# Antibody Fv variants against a DUF4351 domain-containing protein

The target is a DUF4351 domain-containing protein from an Alcaligenaceae bacterium.

Target sequence: MTSFEKIAAAKGLEQGLEQGLEQGRQQGRAEDLLHVLHKRFGLLPAGLQEKILAAPIDQLSVWFDRALDAPSTLDSIFQPVQH

Starting Fv, numbered sequentially along each chain: VH: EVQLVQSGAEVKKPGASVKVSCKASGYNIKQARTYWVRQAPGQGLEWIGEIYAGLDETNFNEKFKSRATLTVDTSTSTAYLELSSLRSEDTAVYYCARDNGDNYWGQGTLVTVSS VL: DIQMTQSPSSLSASVGDRVTITCKASQNVAHLLAWFQQKPGKAPKGLIRSANELESGVPSRFSGSGSGTDFTLTISSLQPEDFATYYCQQLYSAPFTFGQGTKVEIK

Structure prediction before any mutation:
Amino acid sequence: MTSFEKIAAAKGLEQGLEQGLEQGRQQGRAEDLLHVLHKRFGLLPAGLQEKILAAPIDQLSVWFDRALDAPSTLDSIFQPVQH
Amino acid sequence: EVQLVQSGAEVKKPGASVKVSCKASGYNIKQARTYWVRQAPGQGLEWIGEIYAGLDETNFNEKFKSRATLTVDTSTSTAYLELSSLRSEDTAVYYCARDNGDNYWGQGTLVTVSS
Amino acid sequence: DIQMTQSPSSLSASVGDRVTITCKASQNVAHLLAWFQQKPGKAPKGLIRSANELESGVPSRFSGSGSGTDFTLTISSLQPEDFATYYCQQLYSAPFTFGQGTKVEIK
């Protein structure tokens, strides 16, 4: 393996590890939100679960904050910002 | 107090359609997920699809997507499954169910498809 | 589709026996697994939600465990009313598939 090949492999590994850690954090946050929502509302519609599982961490944080406010309906957590 | 009461048994010929009703009481059907499961004689459970009217969410098992329609009439608190282009393989008991902390099922509707 | 495989497909047991049924998912379903009991001619009845949470009114002899891909339903001391067919269902990704069922019969 040449010096260029070793450097490229090391950079590829570093990028893969960083992506895996970010994906793990996103997955963990999404699963925590699902756990809270299932406890409050029971099983969720499949489309909503897919949105949660695929959402970026910033969006998950918004929904998590709304869920913590103990809203009376599932709809109020996932509504777009109004104004 | 939660109750799901389904329409009666149906006998259909191949190519026909069937519409099964599921009347909900004791909760707000608009704010709950209603899902449908079928069970062919002597077989296991097969998820057909679901509807959550309050979020305009309807999801199907791909197997049924082209032939199934799920609706909710909030004024009568009734969910409906319509399955078209019936085949003998569609012979089954069809259940509606919902989950809101407690799991609750209708009594089932036998649909028999025979020539 | 996520495949759910139950083991065993059937078993014979006596009143008082400890019964263990397993359910394996083809991919991670986190904690989103339910267990159901079904008696002949009746609708399924929910037993366990979220892998290990008993449904209301379910006797404490029932328990669930596991997460990810491997799940277990345990009946600590089998009673006459527990002879039924048991199903797991994953609720992680549509279609929300069931296991093929496990029939628990009187020995």
């Amino acid at each position: 393996m040449t010096s260029f090949e070793k450097i490229a492999a090391a950079k590829g590994l570093e990028q893969g590890l960083e992506q895996g850690l970010e994906q793990g954090r996103q997955q963990g946050r999404a699963e925590d939100l699902l756990h809270v929502l299932h406890k409050r509302f029971g099983l969720l519609p499949a489309g909503l679960q897919e949105k949660i599982l695929a959402a970026p961490i910033d969006q998950l944080s918004v929904w998590f904050d709304r869920a913590l406010d103990a809203p009376s309906t599932l709809d109020s957590i996932f509504q777009p910002v109004q104004h | 107090e939660v109750q799901l009461v389904q329409s009666g048994a149906e006998v259909k010929k191949p190519g026909a359609s069937v519409k099964v009703s599921c009347k909900a009481s004791g909760y707000n059907i608009k704010q709950a997920r209603t899902y449908w499961v079928r069970q062919a004689p002597g077989q296991g459970l097969e998820w057909i699809g679901e509807i959550y009217a309050g979020l305009d969410e309807t999801n199907f098992n791909e197997k049924f997507k082209s032939r199934a329609t799920l609706t909710v009439d909030t004024s009568t608190s009734t969910a409906y499954l319509e399955l078209s282009s019936l085949r003998s393989e569609d012979t089954a008991v069809y259940y509606c169910a919902r989950d809101n902390g407690d799991n609750y099922w209708g009594q089932g509707t036998l649909v028999t498809v025979s020539s | 589709d996520i495949q759910m495989t139950q083991s065993p497909s059937s078993l014979s047991a006596s009143v008082g026996d400890r019964v263990t049924i397993t359910c394996k998912a083809s991919q991670n379903v986190a904690h989103l697994l339910a267990w159901f009991q079904q008696k002949p001619g009746k609708a399924p009845k929910g037993l366990i939600r979220s892998a290990n949470e008993l449904e209301s009114g379910v006797p404490s002899r029932f328990s669930g465990s596991g997460s990810g891909t491997d799940f277990t339903l345990t009946i600590s001391s089998l009673q006459p009313e527990d002879f039924a067919t048991y199903y797991c269902q994953q609720l992680y990704s549509a279609p929300f598939t069931f296991g093929q069922g496990t029939k628990v019969e009187i020995k």

All structures and outcomes here come from computational prediction, not from measurement.

Mutant 1. The VH Asp99 to His variant is predicted to engage the target less strongly than the starting Fv, which serves as the first template. Neither version of this CDR-H3 position yields a reliable pose, so contacts cannot explain the difference. Asp stays.

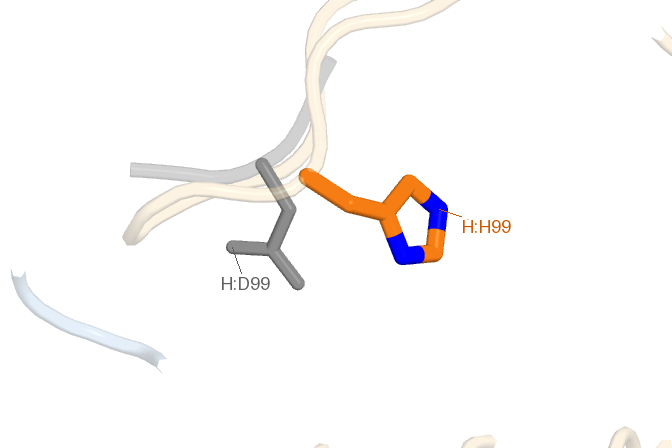
VH Asp99 to His, with the old binder laid onto the new pose, the old side chain gray and the new one orange; target residues, blue in other close-ups, are too distant to draw. The close-ups each come from a single predicted structure, whose polar contacts are dashed; the text follows the consensus of the predictions, so the two can differ.

Mutant 2. Carrying VL His31 to Phe, the binder outperforms the template in predicted binding. The Fv now takes a defined pose, with the CDR-L1 phenyl ring against target Leu34, His35 and His38. A nonpolar ring probably covers this helical face better than the smaller, polar imidazole. This mutant becomes the template.

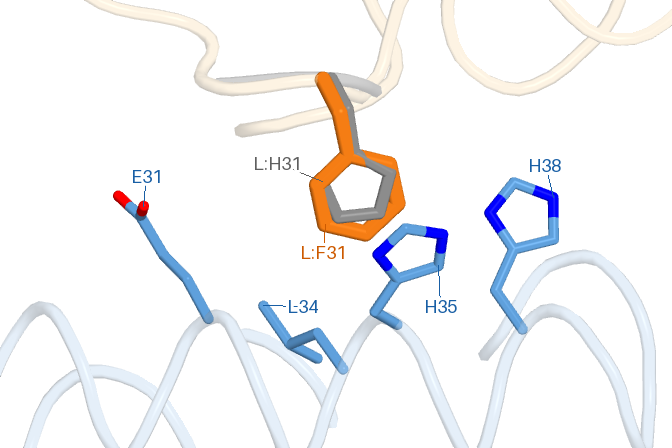
VL His31 to Phe beside target Glu31, Leu34, His35 and His38.

Mutant 3. With VH Leu55 to Lys, the binder is expected to underperform the template by a wide margin. The CDR-H2 leucine rests on target Leu74 and Asp75, whereas the lysine variant cannot be placed reliably. Any attraction to the aspartate apparently fails to make up for the lost hydrophobic packing. Leu is kept.

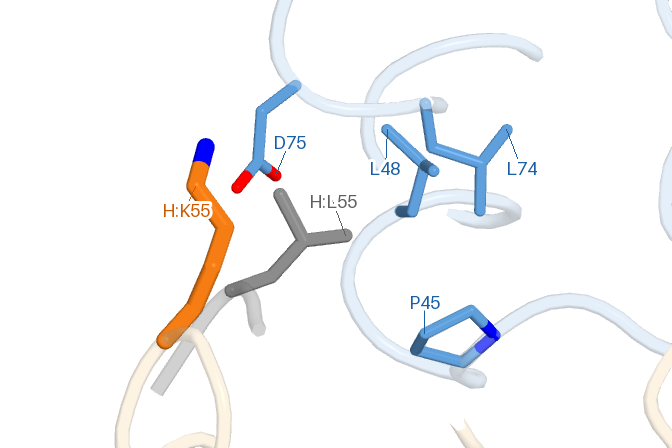
VH Leu55 to Lys near target Pro45, Leu48, Leu74 and Asp75.

Mutant 4. The variant combining VL Tyr92 to Val and VL Ser93 to Ile is modelled as engaging the target far less strongly than the template. In CDR-L3, the tyrosine hydrogen-bonds to target Gln27, lies against target Leu53 and bonds through its backbone to target Gln49, which the serine only grazes. The mutant has no dependable pose. Losing the tyrosine is the likelier cause, though the swaps are not separated, and both are dropped.

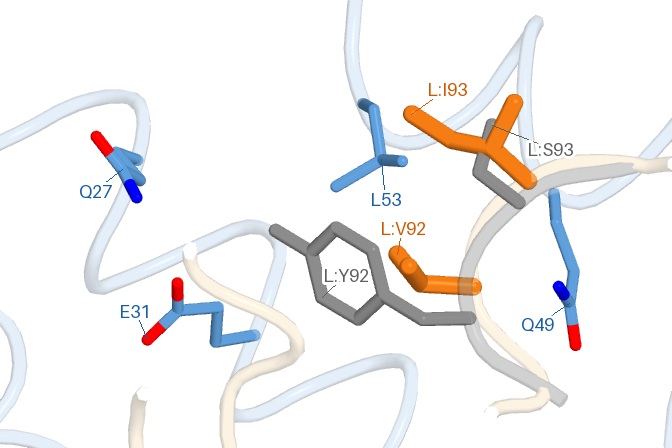
VL Tyr92 to Val and VL Ser93 to Ile with target Gln27, Glu31, Gln49 and Leu53.

Mutant 5. Here the binder carries VH Arg33 to Ile and VH Asn59 to Val, and it outperforms the template in computed binding. In CDR-H1, arginine touches only target Leu43, while isoleucine spans target Leu43, Leu44 and Pro45. In CDR-H2, VH position 59 meets target Ala46 either way, and VH Glu57 loses contact with target Pro45. A branched hydrocarbon plausibly suits this nonpolar loop, but the gain belongs to the pair. Both swaps enter the template.

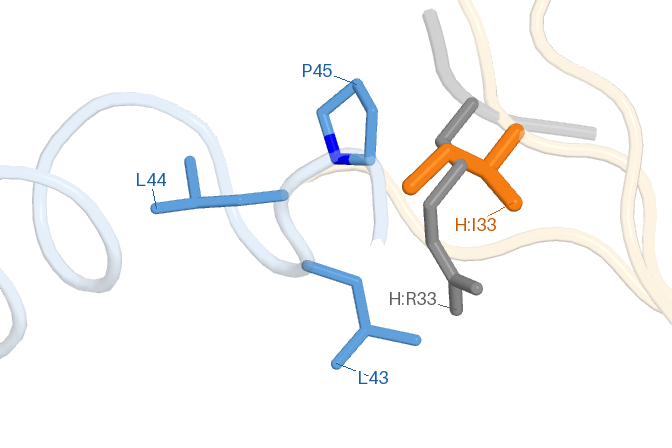
VH Arg33 to Ile beside target Leu43, Leu44 and Pro45.

Mutant 6. With VL Tyr92 to Leu, the binder is predicted to fall far below the template. The pose becomes uncertain, as it does in the mutant with valine here. Leucine is hydrophobic but has neither ring nor hydroxyl, which suggests that spanning target Leu53 and Gln27 takes tyrosine's shape and reach. Tyr stays.

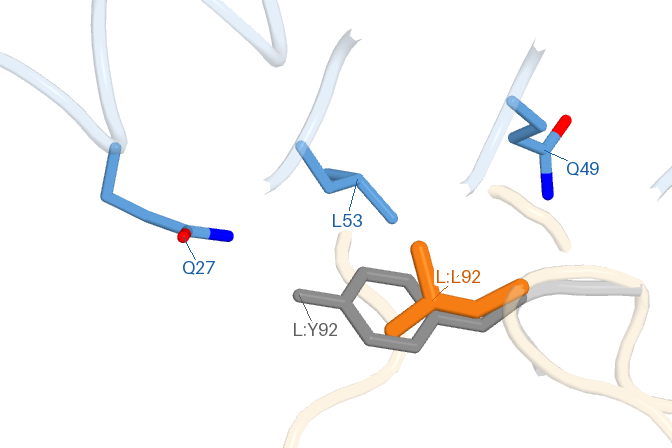
VL Tyr92 to Leu, laid onto the template's pose, with target Gln27, Gln49 and Leu53.

Mutant 7. The variant with VH Asn100 to Ile and VL Leu32 to Tyr is expected to engage the target much less strongly than the template. The CDR-H3 asparagine only brushes target Phe41 and Gly42, and the CDR-L1 leucine sits against target His38. No convincing pose survives the swaps. Tyrosine may crowd the helix, or isoleucine may disturb CDR-H3; neither is kept.

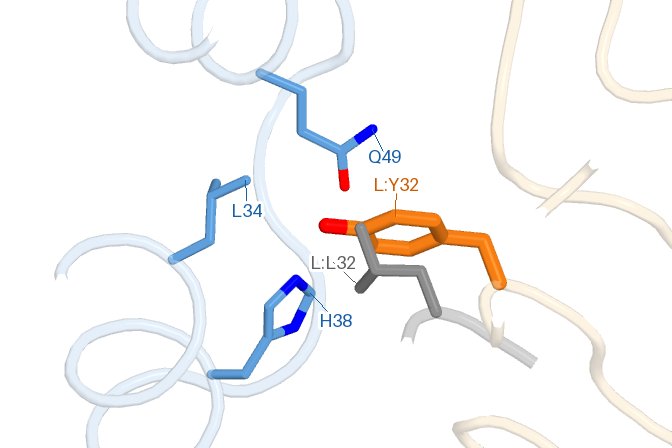
VL Leu32 to Tyr near target Leu34, His38 and Gln49.

Mutant 8. Carrying VH Ile33 to Ser, the binder underperforms the template in modelled binding. Serine loses target Leu43 and hardly reaches target Leu44 and Pro45. VH Glu50 gains packing against target Pro45 and Ala46, but this seems not to replace the nonpolar cover that isoleucine provides. Ile remains.

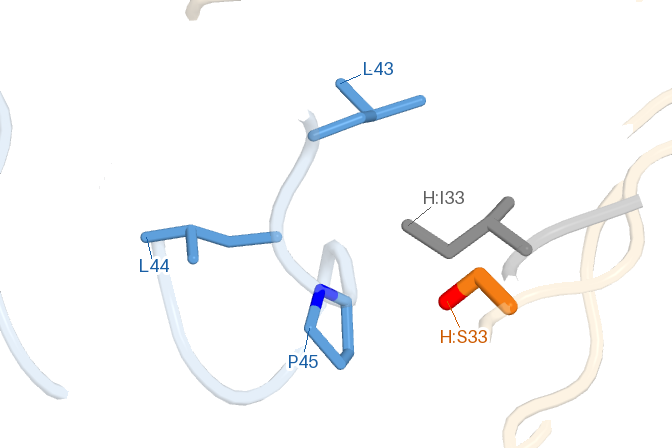
VH Ile33 to Ser beside target Leu43, Leu44 and Pro45.

Mutant 9. With VH Ile33 to Trp, the binder is computed to perform far below the template. Isoleucine's fit along target Leu43 to Pro45 gives way to an unresolved pose. The indole is probably too large, so this position appears to need moderate size as well as hydrophobicity. The template is unchanged.

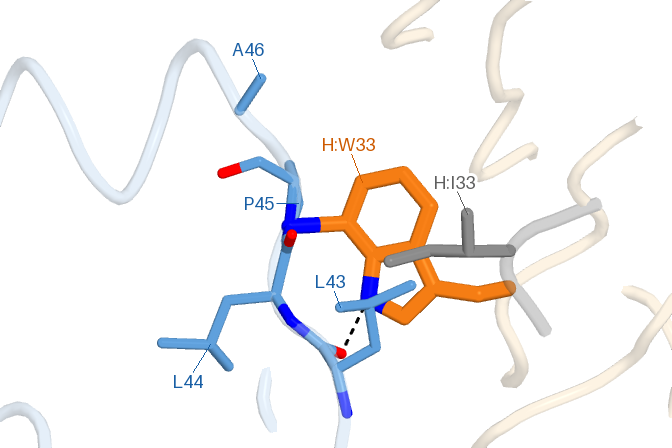
VH Ile33 to Trp with target Leu43, Leu44, Pro45 and Ala46.

Mutant 10. The VL Leu32 to Phe variant is predicted to engage the target less strongly than the template. Where leucine touches only target His38, the new ring also covers target Leu34 and His35, but neighboring VL Phe31 loses those same partners. The two rings seem to compete for one surface, and a new hydrogen bond from VL Tyr92 to target Glu31 does not compensate. Leu stays.

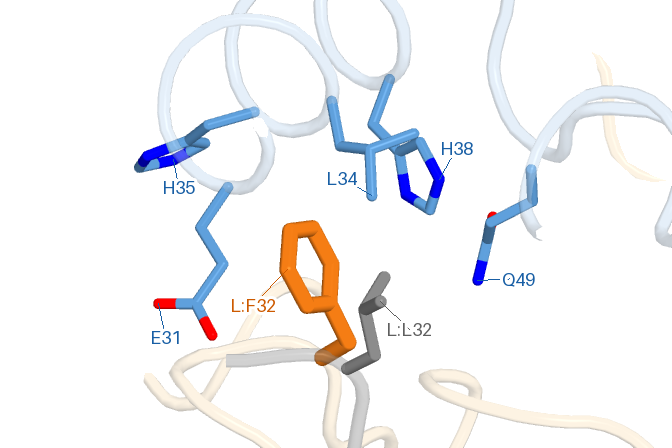
VL Leu32 to Phe with target Glu31, Leu34, His35, His38 and Gln49.

Mutant 11. Here the binder carries VH Glu50 to Phe and VL Leu32 to Gly, and it greatly underperforms the template in predicted binding. The CDR-H2 glutamate hydrogen-bonds to the backbone of target Ala46, which a phenyl ring cannot do, and glycine has no side chain to offer target His38. Either loss could explain why the Fv no longer settles into a clear pose. Both swaps are discarded.

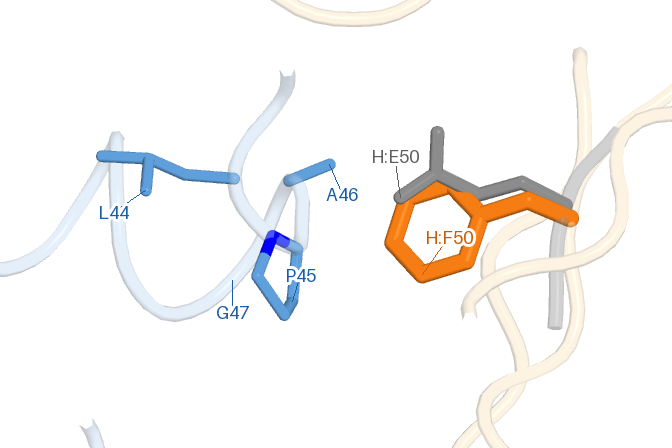
VH Glu50 to Phe, laid onto the template's pose, with target Leu44, Pro45, Ala46 and Gly47.

Mutant 12. With VH Val59 to Asn and VL Ala30 to Ile, the binder is expected to outperform the template. Each position keeps its partner: target Ala46 for the restored asparagine, and target Glu31 for the CDR-L1 isoleucine. Elsewhere, VH Glu50 and VH Leu55 gain target Pro45, and the leucine also picks up target Leu74. VL Phe31 loses target His38, and VL Tyr92 loses its bond to target Gln27. The pair may shift the Fv toward closer CDR-H2 packing, though neither swap can be credited alone. This mutant becomes the template.

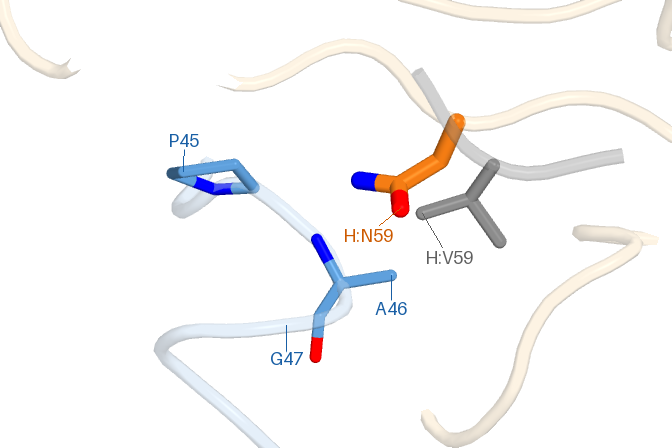
VH Val59 to Asn beside target Pro45, Ala46 and Gly47.

Mutant 13. The variant with VL Leu91 to Tyr and VL Ala94 to Trp is modelled as engaging the target far less strongly than the template. In CDR-L3, tyrosine keeps leucine's contacts with target Leu43 and Gln49 and adds target His38. Tryptophan presses on target Ala46, which alanine only skims, and reaches target Glu50. The only loss is between VH Leu55 and target Pro45, so the contacts do not explain so large a drop. Neither swap is retained.

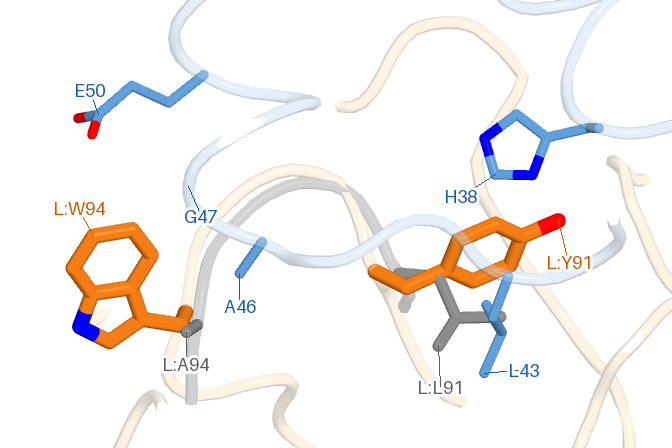
VL Leu91 to Tyr and VL Ala94 to Trp with target His38, Leu43, Ala46, Gly47 and Glu50.

Mutant 14. Carrying VH Leu55 to Lys and VL Phe31 to Gln, the binder falls far short of the template in computed binding. Polar side chains replace the leucine on target Pro45, Leu74 and Asp75 and the ring on target Leu34 and His35, and no trustworthy pose remains. Lysine alone is very costly in mutant 3, so glutamine's share is unknown. The template stands.

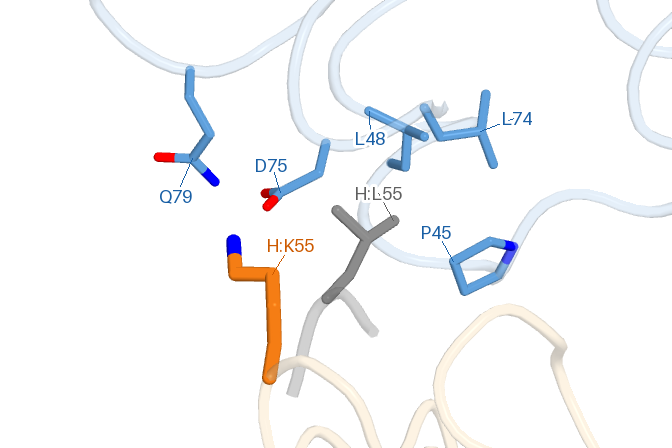
VH Leu55 to Lys, laid onto the template's pose, with target Pro45, Leu48, Leu74, Asp75 and Gln79.

Mutant 15. With VL Phe31 to Tyr, the binder is predicted to underperform the template. The ring leaves target Leu34 and His35 for target Glu31, hydrogen-bonding to its backbone. VL Leu32 also loses target His38, and VH Glu57 loses its bond to the backbone of target Leu48. Satisfying the hydroxyl appears to draw the ring away from more useful packing. Phe stays.

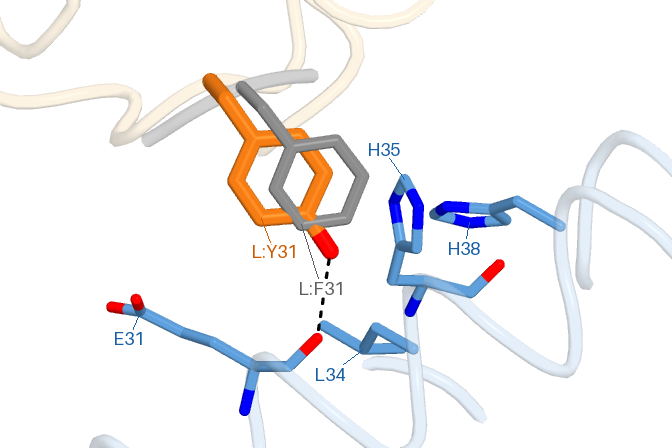
VL Phe31 to Tyr beside target Glu31, Leu34, His35 and His38.

Mutant 16. The VH Asp99 to Thr variant is expected to engage the target much less strongly than the template. Both side chains touch target Leu43, but only aspartate hydrogen-bonds to its backbone. VH Glu57 also lets go of target Gly47, and VH Leu55 of target Pro45, although VL Phe31 regains target His38. The carboxylate probably holds the target loop in register, and it is kept.

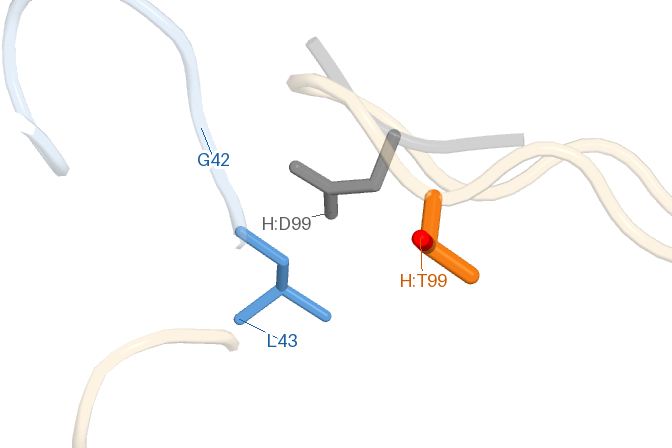
VH Asp99 to Thr beside target Gly42 and Leu43.

Mutant 17. Here the binder carries VH Leu55 to Phe and VL Glu53 to Ile, and it greatly underperforms the template in modelled binding. Phenylalanine keeps target Leu74 and Asp75 but trades target Pro45 for Leu48. In CDR-L2, isoleucine gives up the salt bridge to target Lys39 and finds no lasting partner. VH Glu50 loses target Pro45, while VH Glu57 loses its packing on target Gly47 and its bond to the target Leu48 backbone. The missing charge pair and a disturbed CDR-H2 may both contribute. Neither swap is kept.

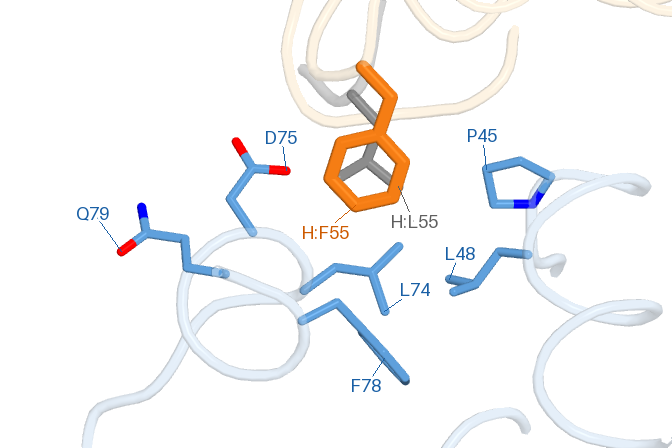
VH Leu55 to Phe with target Pro45, Leu48, Leu74, Asp75, Phe78 and Gln79.

The best design of the series is mutant 12, which differs from the start by VH Arg33 to Ile, VL Ala30 to Ile and VL His31 to Phe. It is predicted to bind far better than the starting Fv, and its interface is modelled with moderate confidence.

Final Fv: VH: EVQLVQSGAEVKKPGASVKVSCKASGYNIKQAITYWVRQAPGQGLEWIGEIYAGLDETNFNEKFKSRATLTVDTSTSTAYLELSSLRSEDTAVYYCARDNGDNYWGQGTLVTVSS VL: DIQMTQSPSSLSASVGDRVTITCKASQNVIFLLAWFQQKPGKAPKGLIRSANELESGVPSRFSGSGSGTDFTLTISSLQPEDFATYYCQQLYSAPFTFGQGTKVEIK

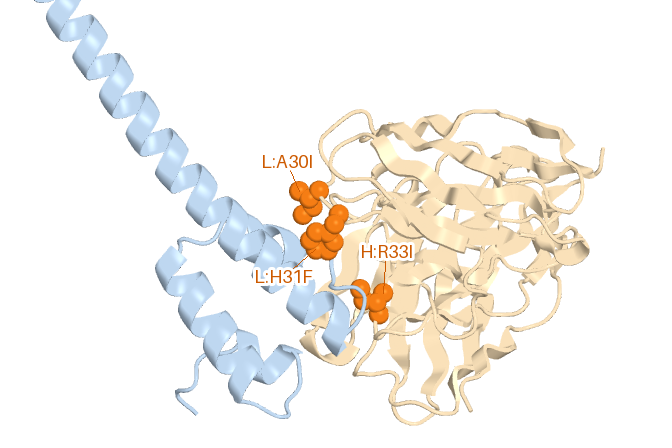
The final complex, with the target pale blue, the binder pale orange and the side chains that differ from the start as orange spheres.

Along target Leu43 to Leu48, the predictions favor medium-sized hydrophobic side chains combined with acidic ones that bond to the backbone. VH Ile33 and VH Leu55 supply packing, supported by VH Tyr35, VH Tyr52, VL Leu91 and VL Phe96. VH Asp99, VH Glu50 and VH Glu57 supply the hydrogen bonds, with the most direct evidence for the aspartate.

On the target's helices, they favor phenylalanine at VL 31, flanked by aliphatic VL Ile30 and VL Leu32, and tyrosine at VL 92 against target Leu53. VL Glu53 pairs with target Lys39, though its value is not tested alone.

The predictions disfavor lysine at VH 55, very small or very large residues at VH 33, a hydroxyl on the VL 31 ring, a competing ring at VL 32, aliphatic replacements at VL 92, and paired aromatics at VL 91 and 94. A larger side chain's new contacts need to be weighed against those the rest of the binder gives up.